# Swapping side chains on a minibinder for a ribosome-associated protein

How does a small helical protein grip a surface crowded with charge? On this target, a ribosome-associated protein from Mycoplasmatota (possibly a single domain of it), the site combines lysines and arginines with an acidic edge and a modest nonpolar patch. A binder must offer partners to the charges it pulls away from water while fitting closely against the uncharged surface between them. All structures and binding effects here are computed predictions, not measurements.

Target sequence: MKIVRIDTEFITLGQFLKFTGLIDSGAMAKVFLQDHFVLINGEKEQRRGKKLYPGTQLSINNEVFRVESQ

Starting binder: MSLPLRKLQAVVDDDGLSAAEAFSRLDRVLKEELSPRTYRTLSLALQDWESDYYAVSEEGKAEIIEDLREFLLDAIKDHQ

Structure prediction before any mutation:
Amino acid sequence: MKIVRIDTEFITLGQFLKFTGLIDSGAMAKVFLQDHFVLINGEKEQRRGKKLYPGTQLSINNEVFRVESQ
Amino acid sequence: MSLPLRKLQAVVDDDGLSAAEAFSRLDRVLKEELSPRTYRTLSLALQDWESDYYAVSEEGKAEIIEDLREFLLDAIKDHQ
């Protein structure tokens, strides 16, 4: 499980994908979400604007992440 | 639809605005209508969307705007 630390109330899924290096630009977020299996709290998510708060767990294909506050 | 969202939608629907003017007005609405803490979070997201808007093809621009609209609607509802 990988930890992503944020200093805002939340970040968007698009910001997350860019921050973790899974996409090179936010413009690629929609294509990535269409082509990959992304689950947030067990539910498939395809919206780049989905808000990720501290305590949110997500899986991208077979890798698990958790968002935490700094 | 809440008042902040109606103001945001009015900006997006104004065909007379350049993209830069539209994004600037969106930021202003967020700053005026939300707490400083919520504004900081949403303004960073808005800046991210603006950056992407300029980086994509014309077809991609419409998609960016649609996704941004959905995001703003959800974010305002969450802060009731």

The binder meets the target mainly through helices 3 and 4. Each mutant is built on, and compared with, the working design, meaning the best design so far. At first, this is the starting binder.

## Thr41Phe and Ala75Ser

The mutant carrying Thr41Phe and Ala75Ser is predicted to bind much more weakly. In helix 3, binder Thr41 nestles against target Thr8, Glu9 and Phe10 and hydrogen-bonds to the Glu9 backbone, while Ala75 in helix 4 grazes target Lys51. Phenylalanine is bulkier and lacks threonine's hydroxyl, a plausible problem, but the mutant cannot be placed reliably and neither swap is tested alone.

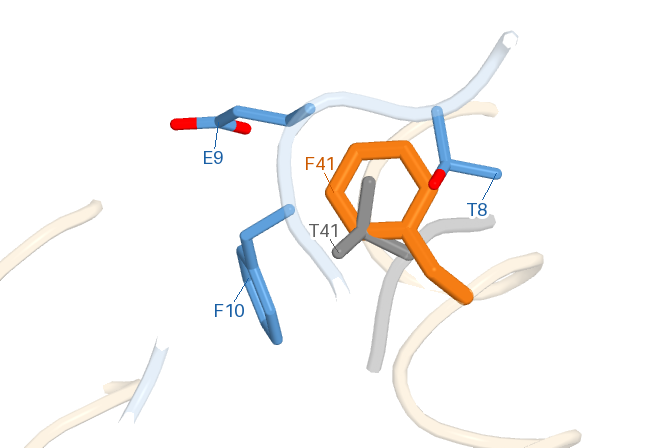
Thr41Phe, with the old side chain in gray, the new one in orange, and target Thr8, Glu9 and Phe10 in blue. Dashes in these pictures mark polar contacts in a single prediction; the discussion ignores those that don't recur across predictions.

## Asp74Tyr

Asp74Tyr, in helix 4, is predicted to destabilize the complex. The aspartate forms a salt bridge with target Arg47, whereas tyrosine only brushes Arg47 and Lys51. The ring apparently gains too little contact to repay the lost charge pair.

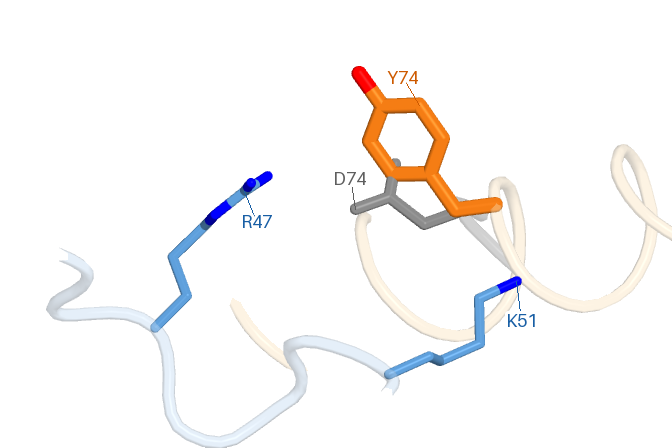
Asp74Tyr beside target Arg47 and Lys51.

## Asp52Glu and Ala75Gln

Together, Asp52Glu and Ala75Gln are predicted to weaken binding greatly. Asp52, in binder helix 3, rests against target Gly26 and Ala27, hydrogen-bonds to the Gly26 backbone and pairs with target Arg48. Glutamate keeps the charge but may overreach, and glutamine may crowd target Lys51. Without a dependable model of the complex, either explanation remains possible.

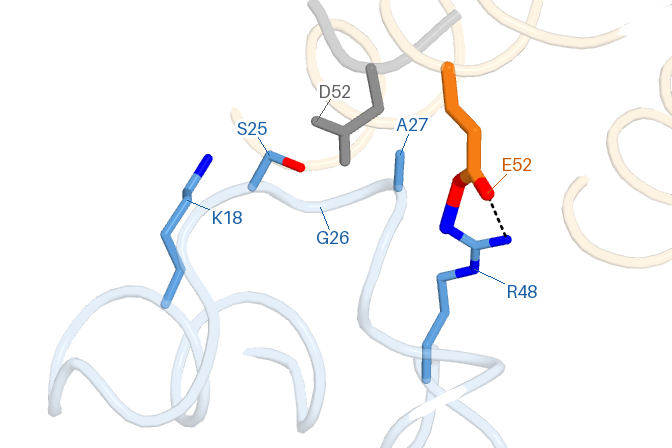
Asp52Glu among target Lys18, Ser25, Gly26, Ala27 and Arg48.

## Phe71Tyr

Phe71Tyr is predicted to destabilize the complex severely. The original ring projects from helix 4 onto target Phe10, Thr12, Gly49 and Lys51. Tyrosine adds only a hydroxyl, yet no convincing bound arrangement emerges. The patch may lack the room, or the hydrogen-bond partner, that a buried hydroxyl needs.

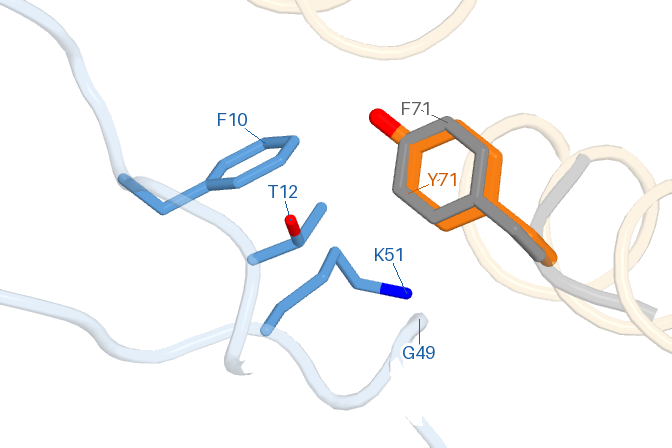
Phe71Tyr with target Phe10, Thr12, Gly49 and Lys51.

## Asp48Glu and Phe71Tyr

Combining Asp48Glu with Phe71Tyr gives a mutant predicted to bind far more weakly. Asp48, in helix 3, lies against target Gln15 and forms salt bridges with target Lys18 and Arg48. The new contacts are too uncertain to read. Because Phe71Tyr is so costly alone, this result says little about glutamate at position 48.

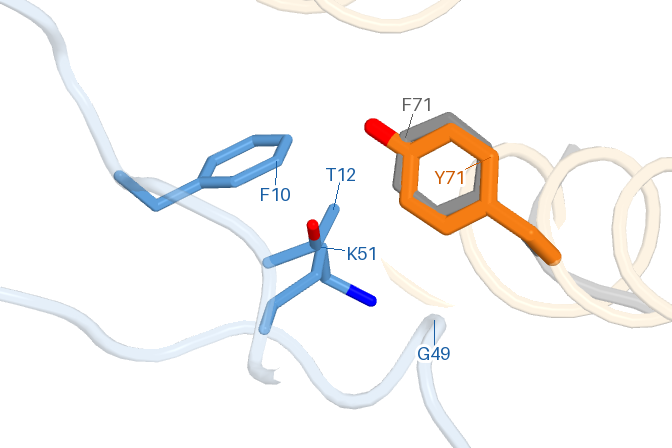
The Phe71Tyr swap of this pair, facing target Phe10, Thr12, Gly49 and Lys51.

## Glu70Thr

Glu70Thr leaves predicted binding essentially unchanged. This helix 4 glutamate only skims target Arg47, and threonine makes no lasting contact. Binder Asp52 also loses its packing against target Ala27. Neither contact seems to contribute much here, and with no gain the swap is not kept.

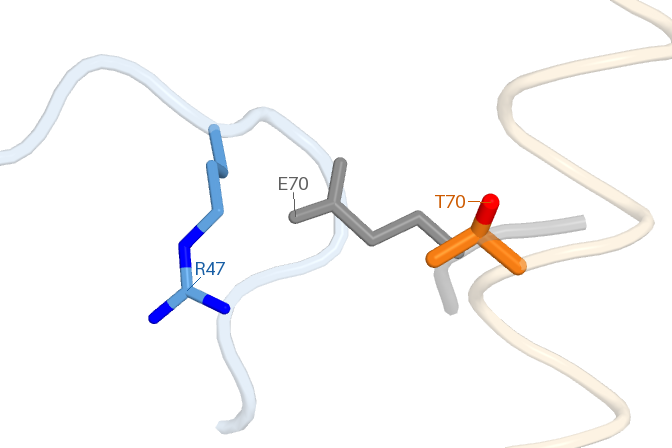
Glu70Thr near target Arg47.

## Arg37Lys and Asp78Asn

With Arg37Lys and Asp78Asn, the mutant is predicted to bind about as tightly as the working design. In helix 3, Lys37 still leans on target Glu9 but lacks arginine's salt bridge. In helix 4, Asn78 trades a salt bridge to target Lys51 and a hydrogen bond to target Tyr53 for a faint touch on Lys51. These polar links may be worth little because water competes for them. Neither swap is carried forward.

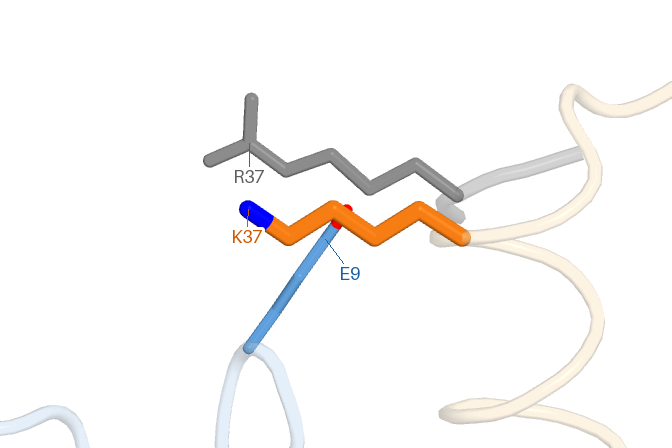
Arg37Lys next to target Glu9.

## Asp74Met and Asp78Lys

The pair Asp74Met and Asp78Lys is predicted to destabilize the complex strongly. The original aspartates pair with target Arg47 and Lys51, respectively. Removing one negative charge and reversing the other probably leaves helix 4 poorly matched to this basic stretch, although the mutant's position on the target is unresolved.

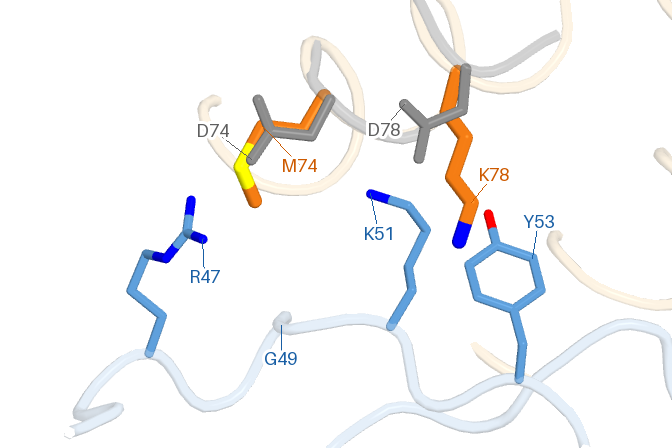
Asp74Met and Asp78Lys laid onto the working design's pose, with target Arg47, Gly49, Lys51 and Tyr53.

## Ala45Leu and Asp78Ser

Much weaker binding is predicted for Ala45Leu with Asp78Ser. Ala45, in helix 3, lightly touches target Thr12 and Gln15, and leucine may not fit there. Serine, meanwhile, cannot reproduce the charge pair between binder Asp78 and target Lys51. This mutant yields no trustworthy complex and cannot by itself separate the two effects.

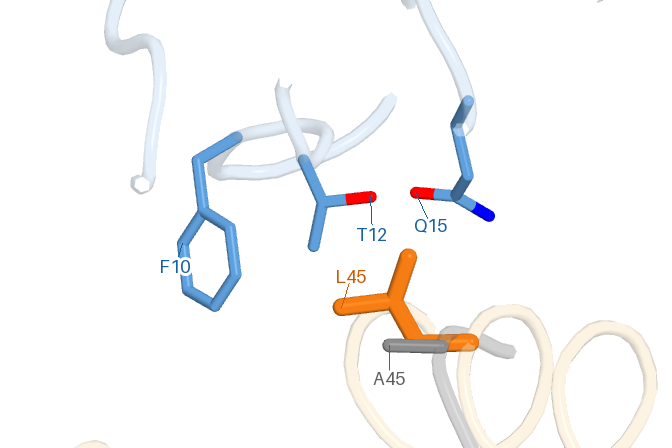
Ala45Leu facing target Phe10, Thr12 and Gln15.

## Trp49Tyr and Asp52Arg

Swapping in both Trp49Tyr and Asp52Arg is predicted to make the design bind far more weakly. Trp49, in helix 3, normally covers target Thr12, Arg48 and Gly49, while binder Asp52 pairs with that same Arg48. Repulsion between the new arginine and the target's is a likely cause. The binding geometry is uncertain, however, and tyrosine's share is unknown.

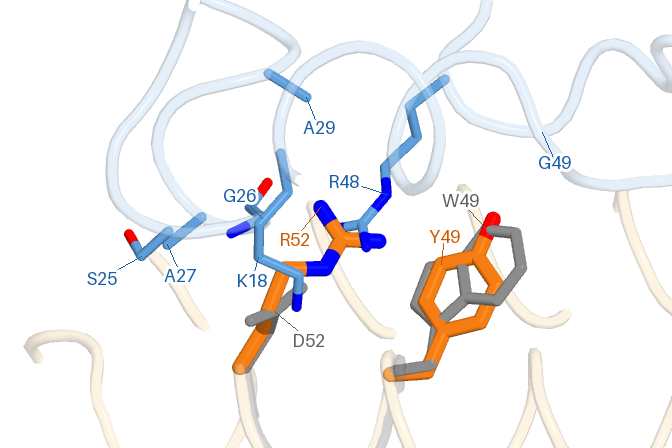
Trp49Tyr and Asp52Arg laid onto the working design's pose, with target residues including Lys18, Gly26, Arg48 and Gly49.

## Phe71Leu

Phe71Leu is predicted to destabilize the complex greatly. Leucine still reaches target Thr12 and Lys51 but loses Phe10 and Gly49. The losses spread: binder Arg37 gives up its salt bridge to target Glu9, and binder Trp49 and Asp52 slip from target Thr12 and Ala27, respectively. Taken with the tyrosine mutant, this suggests that the patch suits a side chain that is both flat and wholly nonpolar.

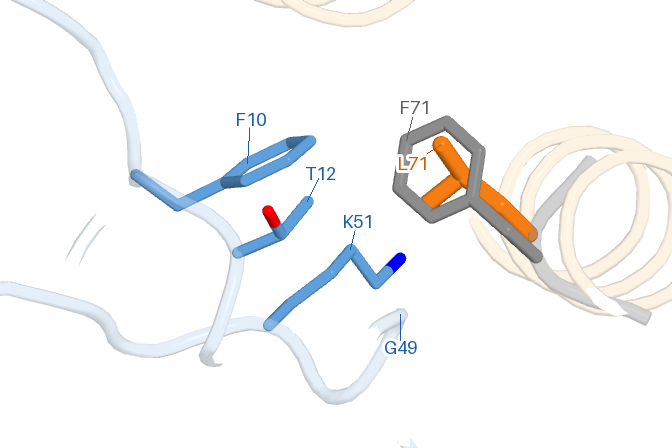
Phe71Leu against target Phe10, Thr12, Gly49 and Lys51.

## Asp52Tyr

The Asp52Tyr mutant is predicted to bind more weakly. Tyrosine lies against target Gly26 and Arg48, but without aspartate's backbone hydrogen bond, salt bridge or contact with target Ala27. Elsewhere, binder Asp48 gains a hydrogen bond to target Gln15, and binder Asp67 a salt bridge to target Arg48. These additions apparently fall short of replacing a short, well-placed carboxylate.

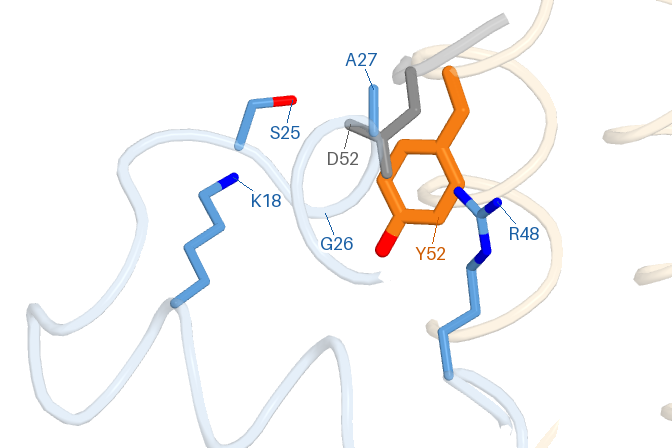
Asp52Tyr with target Lys18, Ser25, Gly26, Ala27 and Arg48.

## Ala45Leu

On its own, Ala45Leu is predicted to destabilize the complex sharply, so the earlier loss did not require Asp78Ser. Alanine's light contact with target Thr12 and Gln15 gives way to a complex with no well-defined arrangement. A residue that makes little contact does not necessarily have room to grow: this one may be what lets helix 3 approach closely.

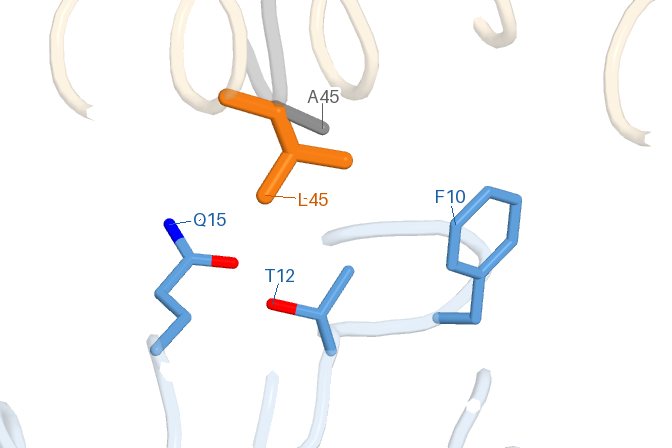
Ala45Leu as a single swap, near target Phe10, Thr12 and Gln15.

## Leu44Asn and Asp78Gln

Leu44Asn plus Asp78Gln is predicted to weaken binding. At position 44 in helix 3, old and new residues alike only graze target Thr8 and Gln15. Binder Gln78 hydrogen-bonds to target Lys51 in place of the salt bridge and drops the bond to target Tyr53, while binder Trp49 loses target Thr12. Since an amide at 78 is tolerated alongside Arg37Lys, asparagine's poor fit to helices may matter at 44, but neither swap is isolated.

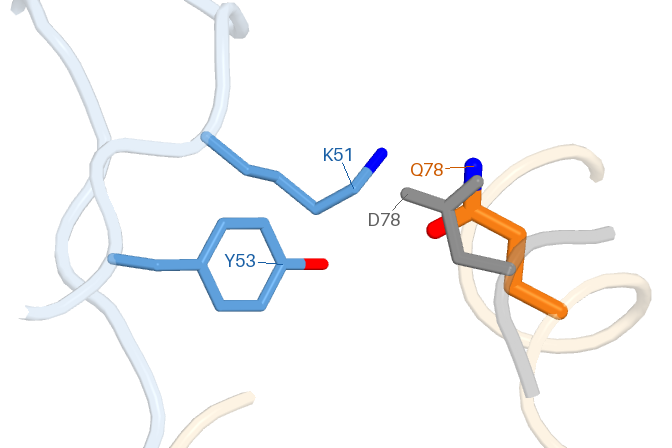
Asp78Gln beside target Lys51 and Tyr53.

## Trp49Phe

With Trp49Phe, the mutant is predicted to bind more tightly. The smaller ring keeps target Arg48 but releases Thr12 and Gly49. Around it, binder Ile64 now presses against target Arg48, binder Asp67 forms a salt bridge with that arginine, and binder Asp52 gains one with target Lys18. Binder Asp52 and Phe71 lose their packing against target Ala27 and Gly49, respectively.

Trimming the ring may let neighboring side chains settle around the target's positive charges, which shows why a swap's surroundings deserve as much attention as its own contacts. This mutant becomes the working design.

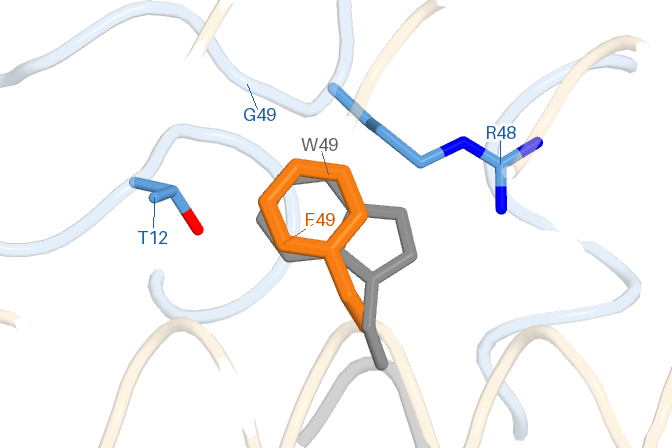
Trp49Phe with target Thr12, Arg48 and Gly49.

## Thr38Ala

Adding Thr38Ala makes no appreciable difference to predicted binding. In the working design, this helix 3 threonine hydrogen-bonds to target Glu9, whereas alanine has no persistent partner. The bond seems dispensable, perhaps because other binder residues also engage Glu9. The working design keeps Thr38.

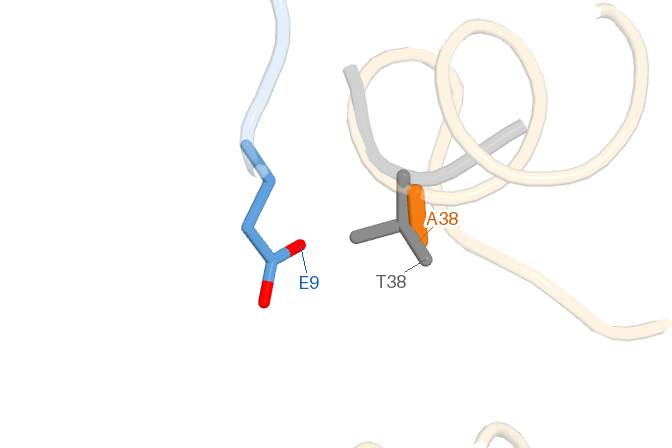
Thr38Ala near target Glu9.

## Gly16Ser and Arg69Lys

Gly16Ser and Arg69Lys together are predicted to stabilize the complex. Neither binder position, 16 in a loop or 69 in helix 4, holds a regular contact with the target before or after, so the contacts do not explain the gain. An effect on the binder's own shape is possible, but cannot be assigned to either swap. Both are carried forward.

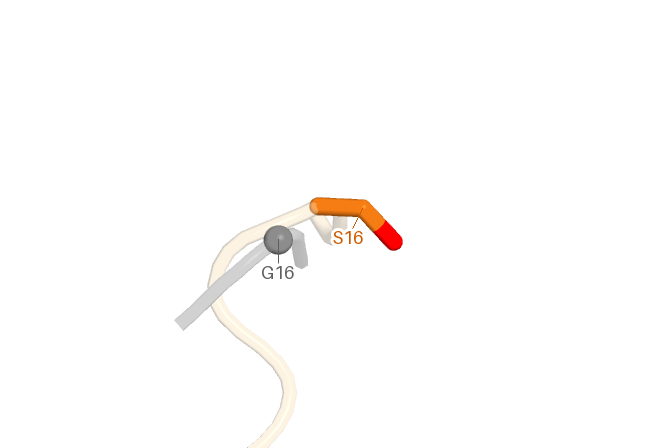
Gly16Ser, with no target residue close enough to be drawn.

## The resulting design

The best design overall carries Gly16Ser, Trp49Phe and Arg69Lys. It is predicted to bind much more tightly than the starting binder, and its interface is modelled with confidence.

Final binder: MSLPLRKLQAVVDDDSLSAAEAFSRLDRVLKEELSPRTYRTLSLALQDFESDYYAVSEEGKAEIIEDLKEFLLDAIKDHQ

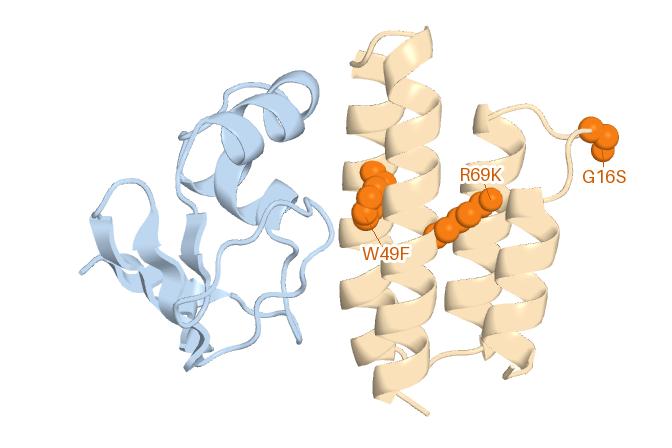
The whole final complex, with the target in pale blue, the binder in pale orange, and the side chains from Gly16Ser, Trp49Phe and Arg69Lys as orange spheres.

## What this target wants from a binder

The predictions favor a closely fitted nonpolar center. Binder Phe71 sits on target Phe10, Thr12, Gly49 and Lys51 in the final model, and neither tyrosine nor leucine substitutes for it. At binder position 49, phenylalanine is preferred to tryptophan, joining Ile64 and Asp67 around target Arg48. Position 45 does far better with alanine than with leucine. Binder Thr41, bonded to the target's Glu9 backbone, also looks worth keeping, though that evidence comes from a paired swap.

Around this center, the models favor acidic side chains facing the target's basic ones. Binder Asp52 bridges target Lys18 and Arg48, and binder Asp74 pairs with target Lys51 in the final model, having begun on Arg47. Tyrosine at either position weakens predicted binding. Binder Asp48 and Glu63 add pairs with target Lys18 and Lys30, though their individual worth is untested. Some polar contacts, at binder positions 37, 38 and 78, appear more forgiving.

Overall, the predictions argue against adding bulk where helix 3 meets the target, altering the ring at 71, or removing the carboxylates at 52 and 74. Less directly, through paired swaps, they also argue against pointing positive charges at the target's lysines and arginines.